The binder covers a patch on an acylphosphatase from Alphaproteobacteria: a glycine-rich loop, the start of the helix that follows it, and neighboring strands and loops that carry several arginines. The binder is a 64-residue minibinder that meets this surface with two helices and its N-terminal loop. All structures and binding effects here, however believable, are computed rather than measured.

Target: MEDALALHLLIHGRVQGVGYRAWFAEEAQARGLAGFVRNRREGTVEAVVAGPEAEVEALAEACLAGPRAAAVTKVERGAVEGEVPHGSGFRVLSTV

Starting binder: SDGFTARELRRTLRYQLGDIRSTIVLGDPGDPYDRARLRREVANFRDTRALYRRVAAEEAAAAQ

The predicted pose of the binder on its target:
Amino acid sequence: MEDALALHLLIHGRVQGVGYRAWFAEEAQARGLAGFVRNRREGTVEAVVAGPEAEVEALAEACLAGPRAAAVTKVERGAVEGEVPHGSGFRVLSTV
Amino acid sequence: SDGFTARELRRTLRYQLGDIRSTIVLGDPGDPYDRARLRREVANFRDTRALYRRVAAEEAAAAQ
């Protein structure tokens, strides 16, 4: 039984309009992770990912690069506020 | 150099289309903010497509 982890990620840089949300969702789904990704109006991408610790950590690391067209300058990692997603799949949410 | 291959640009176009689809499906077409976002995403897609076409042509020429 592997340990579970949930992370809140706030991704800065040239990260909107470059396919970042679609890339993130594809990566999360391939790893079996639950959560969401969305654009924020201030220009960041926000994500919550939950699942096996090794897979969550791998995706958090991959976010530093992102898709080829992205230019990530910072990834802020934090604790998840509120209910932690479990086995409910991964979704793209509307911009906030 | 820029280092983009035609294959990488094709993948980028696929991801950009996914983002455009999400903006259309999740957005409100009557909201000026969502319309402006969609316009920007489409513009970025068109720029990537133009680059893809140029790089693909260069790769095809180099293979001759």
């Amino acid at each position: 039984m592997e340990d579970a982890l949930a992370l809140h990620l706030l991704i800065h840089g040239r990260v909107q309009g470059v396919g970042y949300r679609a890339w993130f969702a594809e990566e999360a789904q391939a790893r079996g992770l639950a959560g969401f990704v969305r654009n924020r109006r201030e220009g960041t991408v926000e994500a919550v990912v939950a699942g096996p610790e090794a897979e969550v950590e791998a995706l958090a690391e991959a976010c530093l690069a992102g898709p080829r067209a992205a230019a990530v300058t910072k990834v802020e990692r934090g604790a998840v506020e509120g209910e932690v997603p479990h086995g409910s799949g991964f979704r793209v949410l509307s911009t906030v | 150099s820029d280092g983009f291959t035609a294959r990488e640009l094709r993948r980028t176009l696929r991801y950009q289309l996914g983002d455009i689809r999400s903006t259309i499906v999740l957005g409100d077409p009557g909201d000026p903010y969502d319309r402006a976002r969609l316009r920007r995403e489409v513009a970025n897609f068109r720029d990537t497509r133009a680059l893809y076409r140029r790089v693909a042509a260069e790769e095809a020429a180099a293979a001759q």

Each mutant is compared with the working design, meaning the best one so far.

## Mutant 1: position 2

The first mutation is D to V at position 2, a residue in the binder's N-terminal loop with no lasting target contact. When it is applied, predicted binding stays about the same. Valine finds no partner either, which probably explains the indifference, and D2 stays.

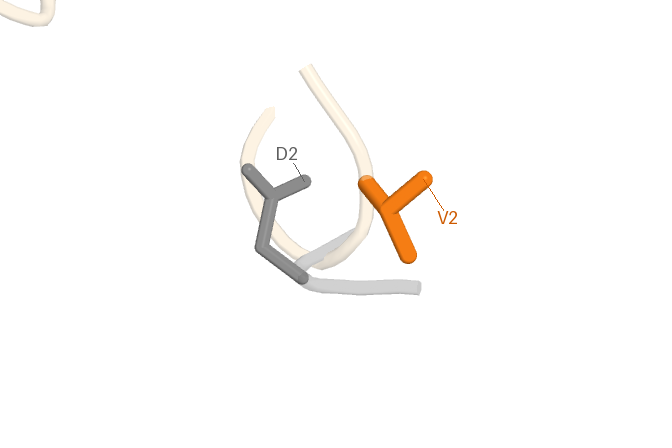
D to V at position 2, with no target residue near enough to draw; close-ups show the old side chain gray, the new one orange and target residues blue. Each close-up shows one of several predicted models, with close polar atoms joined by dashes; only those that persist from model to model count as bonds in the text.

## Mutant 2: position 26

Next is L to Q at position 26, in the binder's first helix, where leucine packs against target V92, L93 and S94. The change decreases predicted affinity. Glutamine still rests on L93 and S94 and hydrogen bonds to the V92 backbone, but that apparently does not repay the lost nonpolar packing.

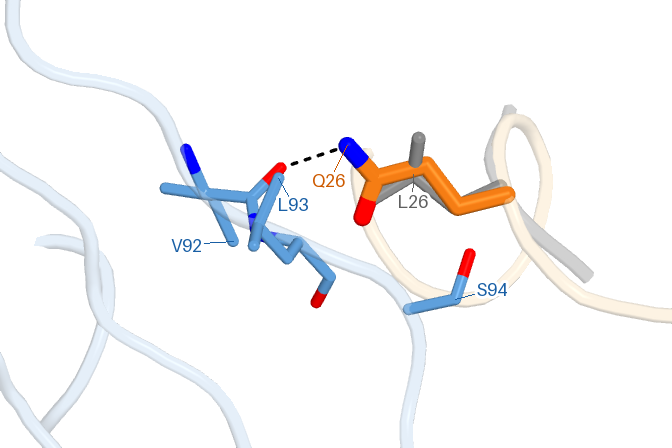
L to Q at position 26, beside target V92, L93 and S94.

## Mutant 3: position 26

L to W at position 26 replaces the same leucine on target V92, L93 and S94. Swap it in and the binder is predicted to be much weaker. The complex cannot be modelled reliably, perhaps because the indole is too bulky for this spot.

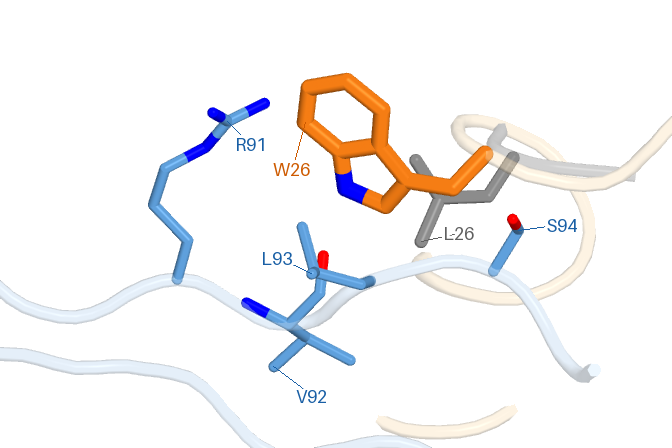
L to W at position 26, with target R91 through S94.

## Mutant 4: position 19

D to P at position 19 alters a first-helix aspartate that hydrogen bonds to the backbone of target G19, Y20 and A22 and forms a salt bridge with target R21. In the prediction, this seems to hurt binding badly. No dependable pose emerges. Proline lacks the carboxylate for these interactions and may also distort the helix.

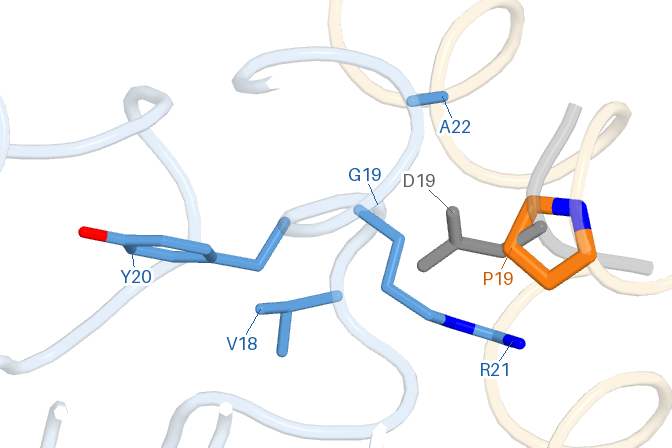
D to P at position 19, overlaid on the earlier pose beside target V18 through A22.

## Mutant 5: position 26

L to E at position 26 puts a charge where leucine meets target V92, L93 and S94. With it included, the binder is expected to fall far behind the working design. Its placement becomes uncertain, plausibly because a carboxylate is costly to bury against a largely nonpolar patch.

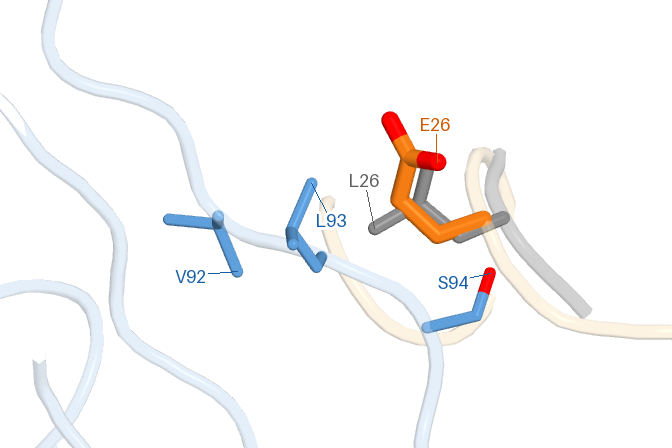
L to E at position 26, facing target V92, L93 and S94.

## Mutant 6: position 18

G to W at position 18 changes a first-helix glycine that only grazes target A22. When it is applied, the modelled interaction weakens sharply. No convincing complex results, suggesting that the helix lies too close to the target here to admit a large ring.

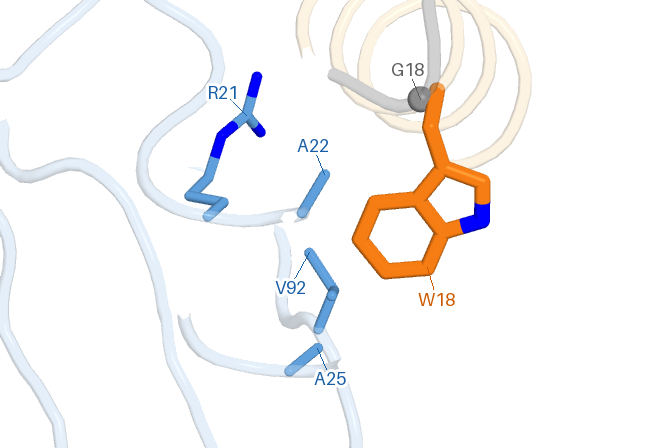
G to W at position 18, near target R21, A22, A25 and V92.

## Mutant 7: position 19

D to W at position 19 replaces the aspartate that holds the target backbone around G19 and pairs with target R21. The change greatly lowers predicted affinity. The binder has no trustworthy pose, and a likely reason is that tryptophan adds bulk while offering none of the carboxylate's hydrogen bond acceptors.

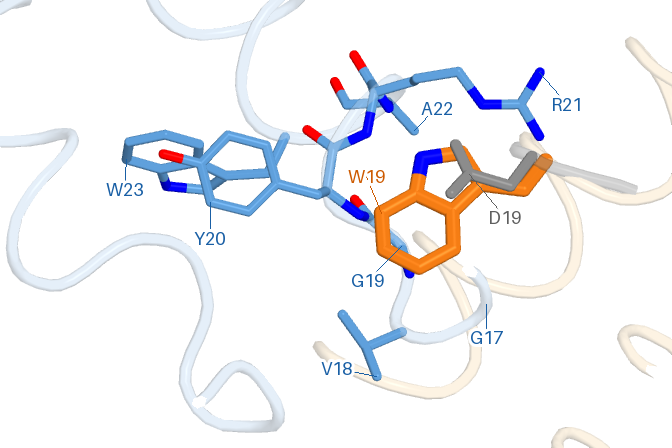
D to W at position 19, overlaid on the earlier pose with target G17 through W23.

## Mutant 8: position 15

Y to L at position 15 affects a first-helix tyrosine that lies against target G19, A22, W23 and E26, hydrogen bonding to the last. Swap in leucine and the binder ends up far weaker by prediction. The docking is unresolved. Hydrophobicity alone seems insufficient, though the loss of the ring cannot be separated from that of the hydroxyl.

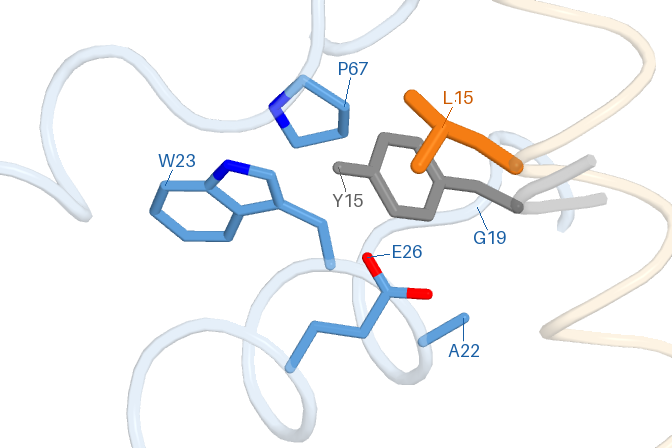
Y to L at position 15, with target G19, A22, W23, E26 and P67.

## Mutant 9: position 8

E to T at position 8 changes a first-helix glutamate that leans on target R68 and forms a salt bridge with it. This seems to hurt predicted binding. Threonine keeps no steady contact, presumably being too short and lacking the complementary charge.

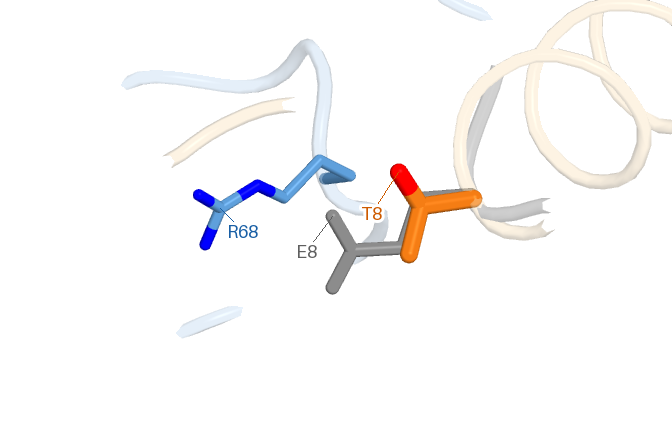
E to T at position 8, near target R68.

## Mutant 10: position 23

T to W at position 23 replaces a first-helix threonine that hydrogen bonds to target R21. As long as it is included, the binder should badly underperform the working design. There is no reliable pose to inspect, but tryptophan removes the hydroxyl and may crowd the arginine.

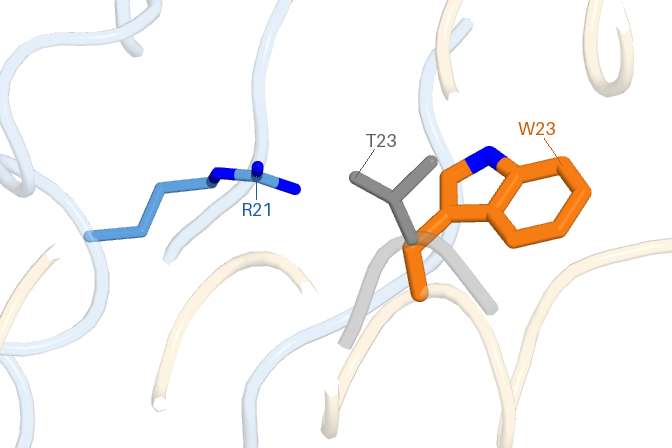
T to W at position 23, next to target R21.

## Mutant 11: position 33

Y to D at position 33 moves to the binder's second helix, where tyrosine rests against target R41. When it is applied, the modelled interaction strengthens. Aspartate forms a salt bridge with that arginine, a gain that apparently outweighs the binder's R37 now lying near the same positive charge. This mutant becomes the working design.

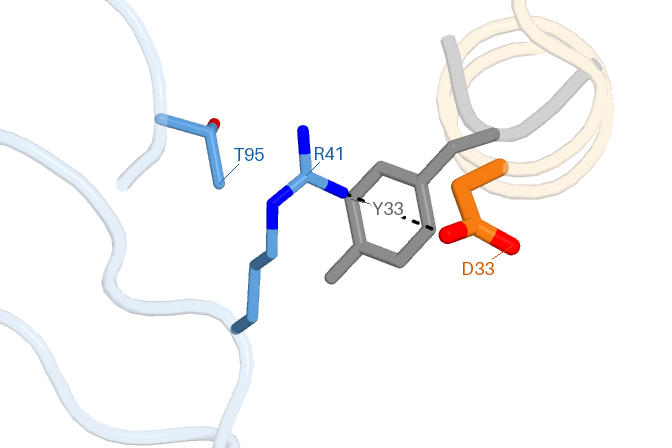
Y to D at position 33, with target R41 and T95.

## Mutant 12: position 16

Q to M at position 16 changes a first-helix glutamine that, in the working design, packs against target V18. The change increases predicted affinity. Methionine touches the same valine, so the contacts alone do not explain the gain, though a nonpolar side chain may suit that neighbor better. The mutation is carried forward.

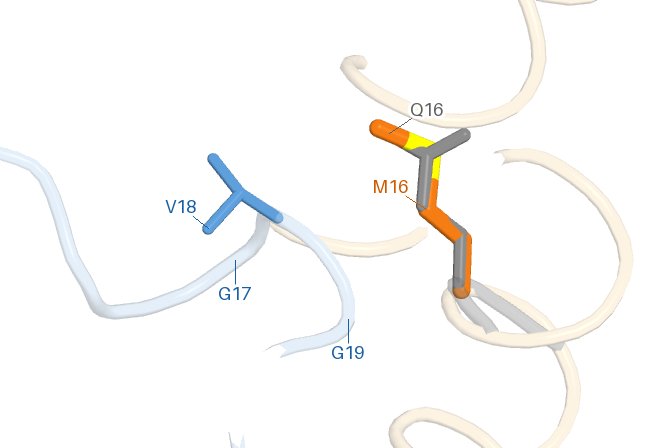
Q to M at position 16, beside target G17, V18 and G19.

## Mutant 13: position 19

D to S at position 19 shortens the aspartate, which now hydrogen bonds to the target backbone from G19 through A22 and still pairs with R21. Swap in serine and the binder is predicted to be much weaker. It has no credible pose. Since a small polar residue fares as poorly as proline and tryptophan, the carboxylate itself probably matters.

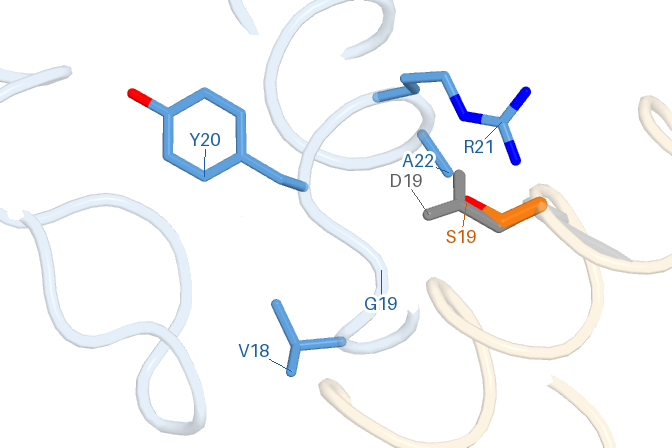
D to S at position 19, with target V18 through A22.

## Mutant 14: position 26

L to M at position 26 is a conservative change to the leucine on target V92, L93 and S94. It seems to hurt binding in the prediction. Methionine reaches the same residues, so the cause is unclear; leucine's branched, less flexible shape may simply fit better.

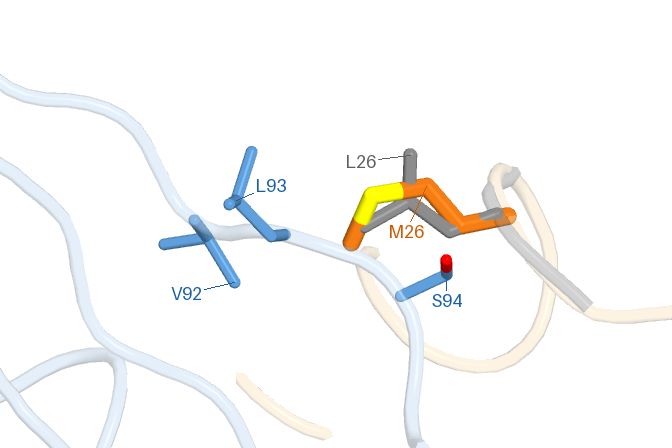
L to M at position 26, against target V92, L93 and S94.

## Mutant 15: position 44

N to D at position 44 alters a second-helix asparagine that hydrogen bonds to the backbone of target G17. With it included, the binder is expected to trail the working design. Aspartate only brushes G17, which suggests the bond needs the amide's donor group.

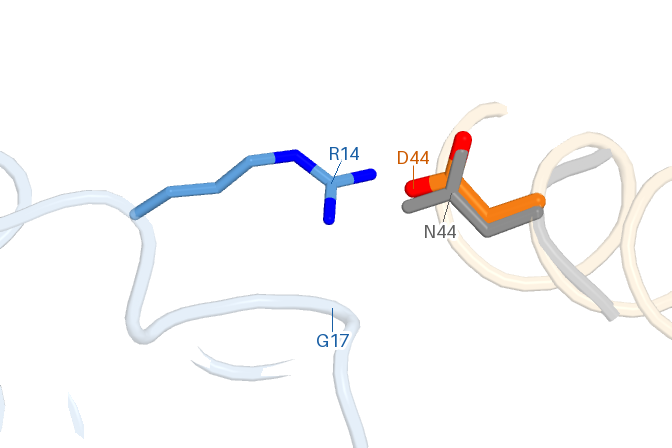
N to D at position 44, near target R14 and G17.

## Mutant 16: position 41

E to R at position 41 reverses the charge of a second-helix glutamate paired with target R21. When it is applied, the predicted interaction weakens greatly. No well-defined complex remains, likely because an attraction has become a repulsion between arginines.

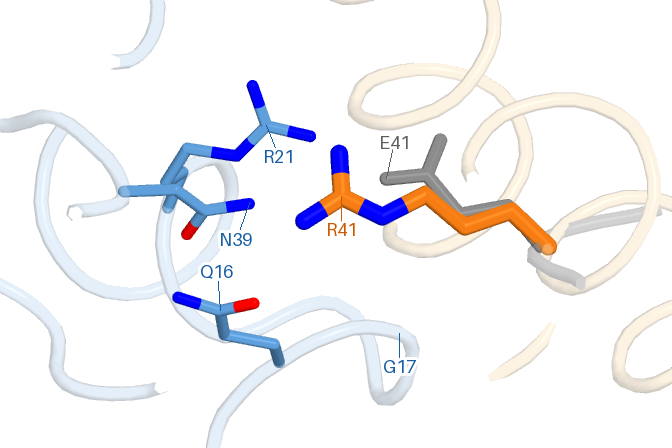
E to R at position 41, overlaid on the earlier pose with target Q16, G17, R21 and N39.

## Mutant 17: position 3

G to E at position 3 changes a loop glycine that at this stage hardly touches target R68. Predicted affinity is essentially unaltered. Glutamate is just as peripheral, and although the binder's D2 gains a backbone hydrogen bond to R68, that seems to add little. G3 stays.

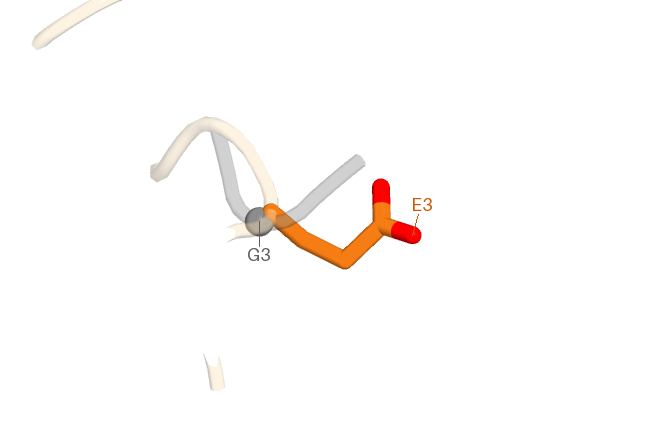
G to E at position 3, with no target residue close enough to draw.

## Mutant 18: position 37

R to E at position 37 reverses a second-helix arginine that packs on target T95 and sits near the like-charged target R41. Swap it in and the binder ends up stronger by prediction. Glutamate forms salt bridges with target R21 and R41, hydrogen bonds to target N39 and T95, and keeps the T95 packing. The binder's D34 also pairs with R41. Trading repulsion for attraction probably explains the gain, and the mutation joins the working design.

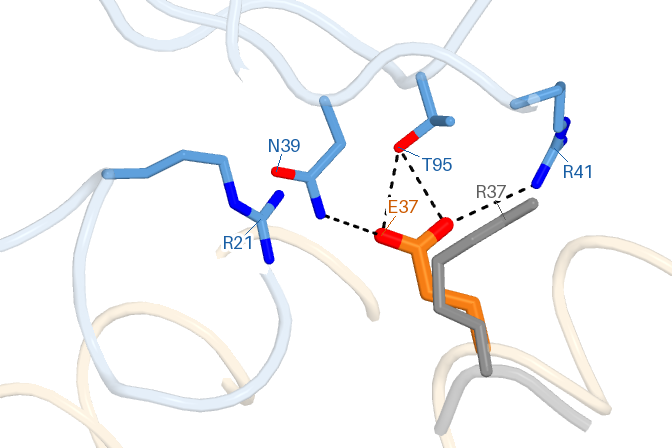
R to E at position 37, among target R21, N39, R41 and T95.

## Mutant 19: position 14

R to Q at position 14 neutralizes a first-helix arginine that forms a salt bridge with target E26. This seems not to matter for predicted binding. Glutamine makes no lasting contact, so the bridge presumably contributes little. The binder keeps R14.

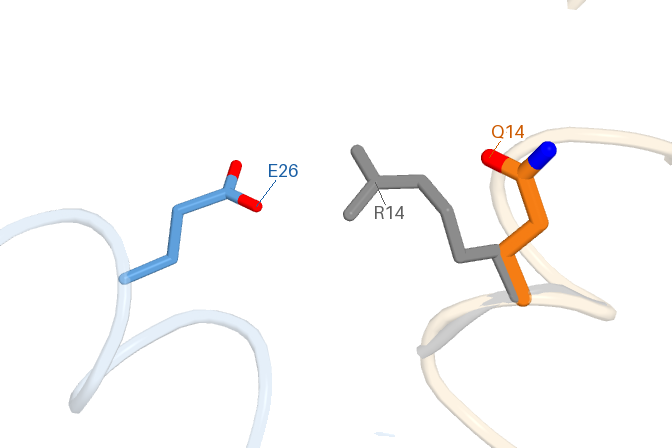
R to Q at position 14, near target E26.

## What this target wants

The best design is mutant 18, which combines Y to D at position 33, Q to M at position 16 and R to E at position 37. It is predicted to bind far better than the starting binder, with a confidently modelled interface.

Final binder: SDGFTARELRRTLRYMLGDIRSTIVLGDPGDPDDRAELRREVANFRDTRALYRRVAAEEAAAAQ

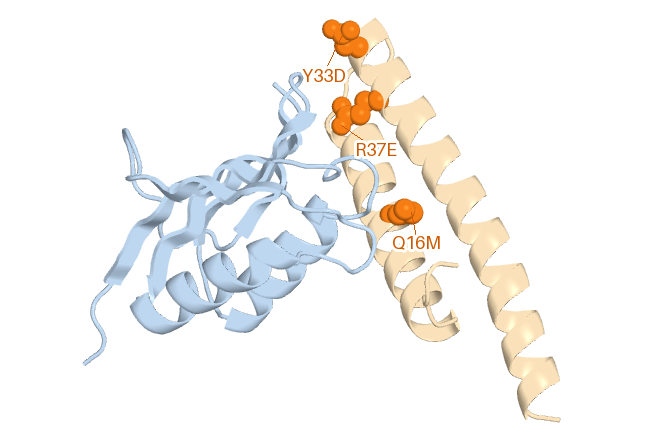
The final complex, with the target pale blue, the binder pale orange and side chains that differ from the start as orange spheres.

Above all, the predictions favor acidic side chains facing the target's arginines. The binder's D19 appears to be the anchor, joining the target's G19 to A22 backbone with R21. Binder E37 and E41 also engage R21, E37 and D34 engage target R41, and E8 engages target R68. Aspartate is preferred to tyrosine at binder position 33, although its own salt bridge is not evident in the final model.

Around these charges, the predictions favor keeping the binder's Y15 against the target helix, M16 on target V18 and L26 on target V92 to S94. They also favor the small hydroxyl-bearing T23 beside target R21 and the amide of N44 at target G17.

They disfavor arginine at binder positions 37 and 41, tryptophan at 18, 19, 23 and 26, polar or charged replacements for L26, and loss of the D19 carboxylate. Binder positions 2, 3 and 14 look tolerant, at least of the substitutions tried.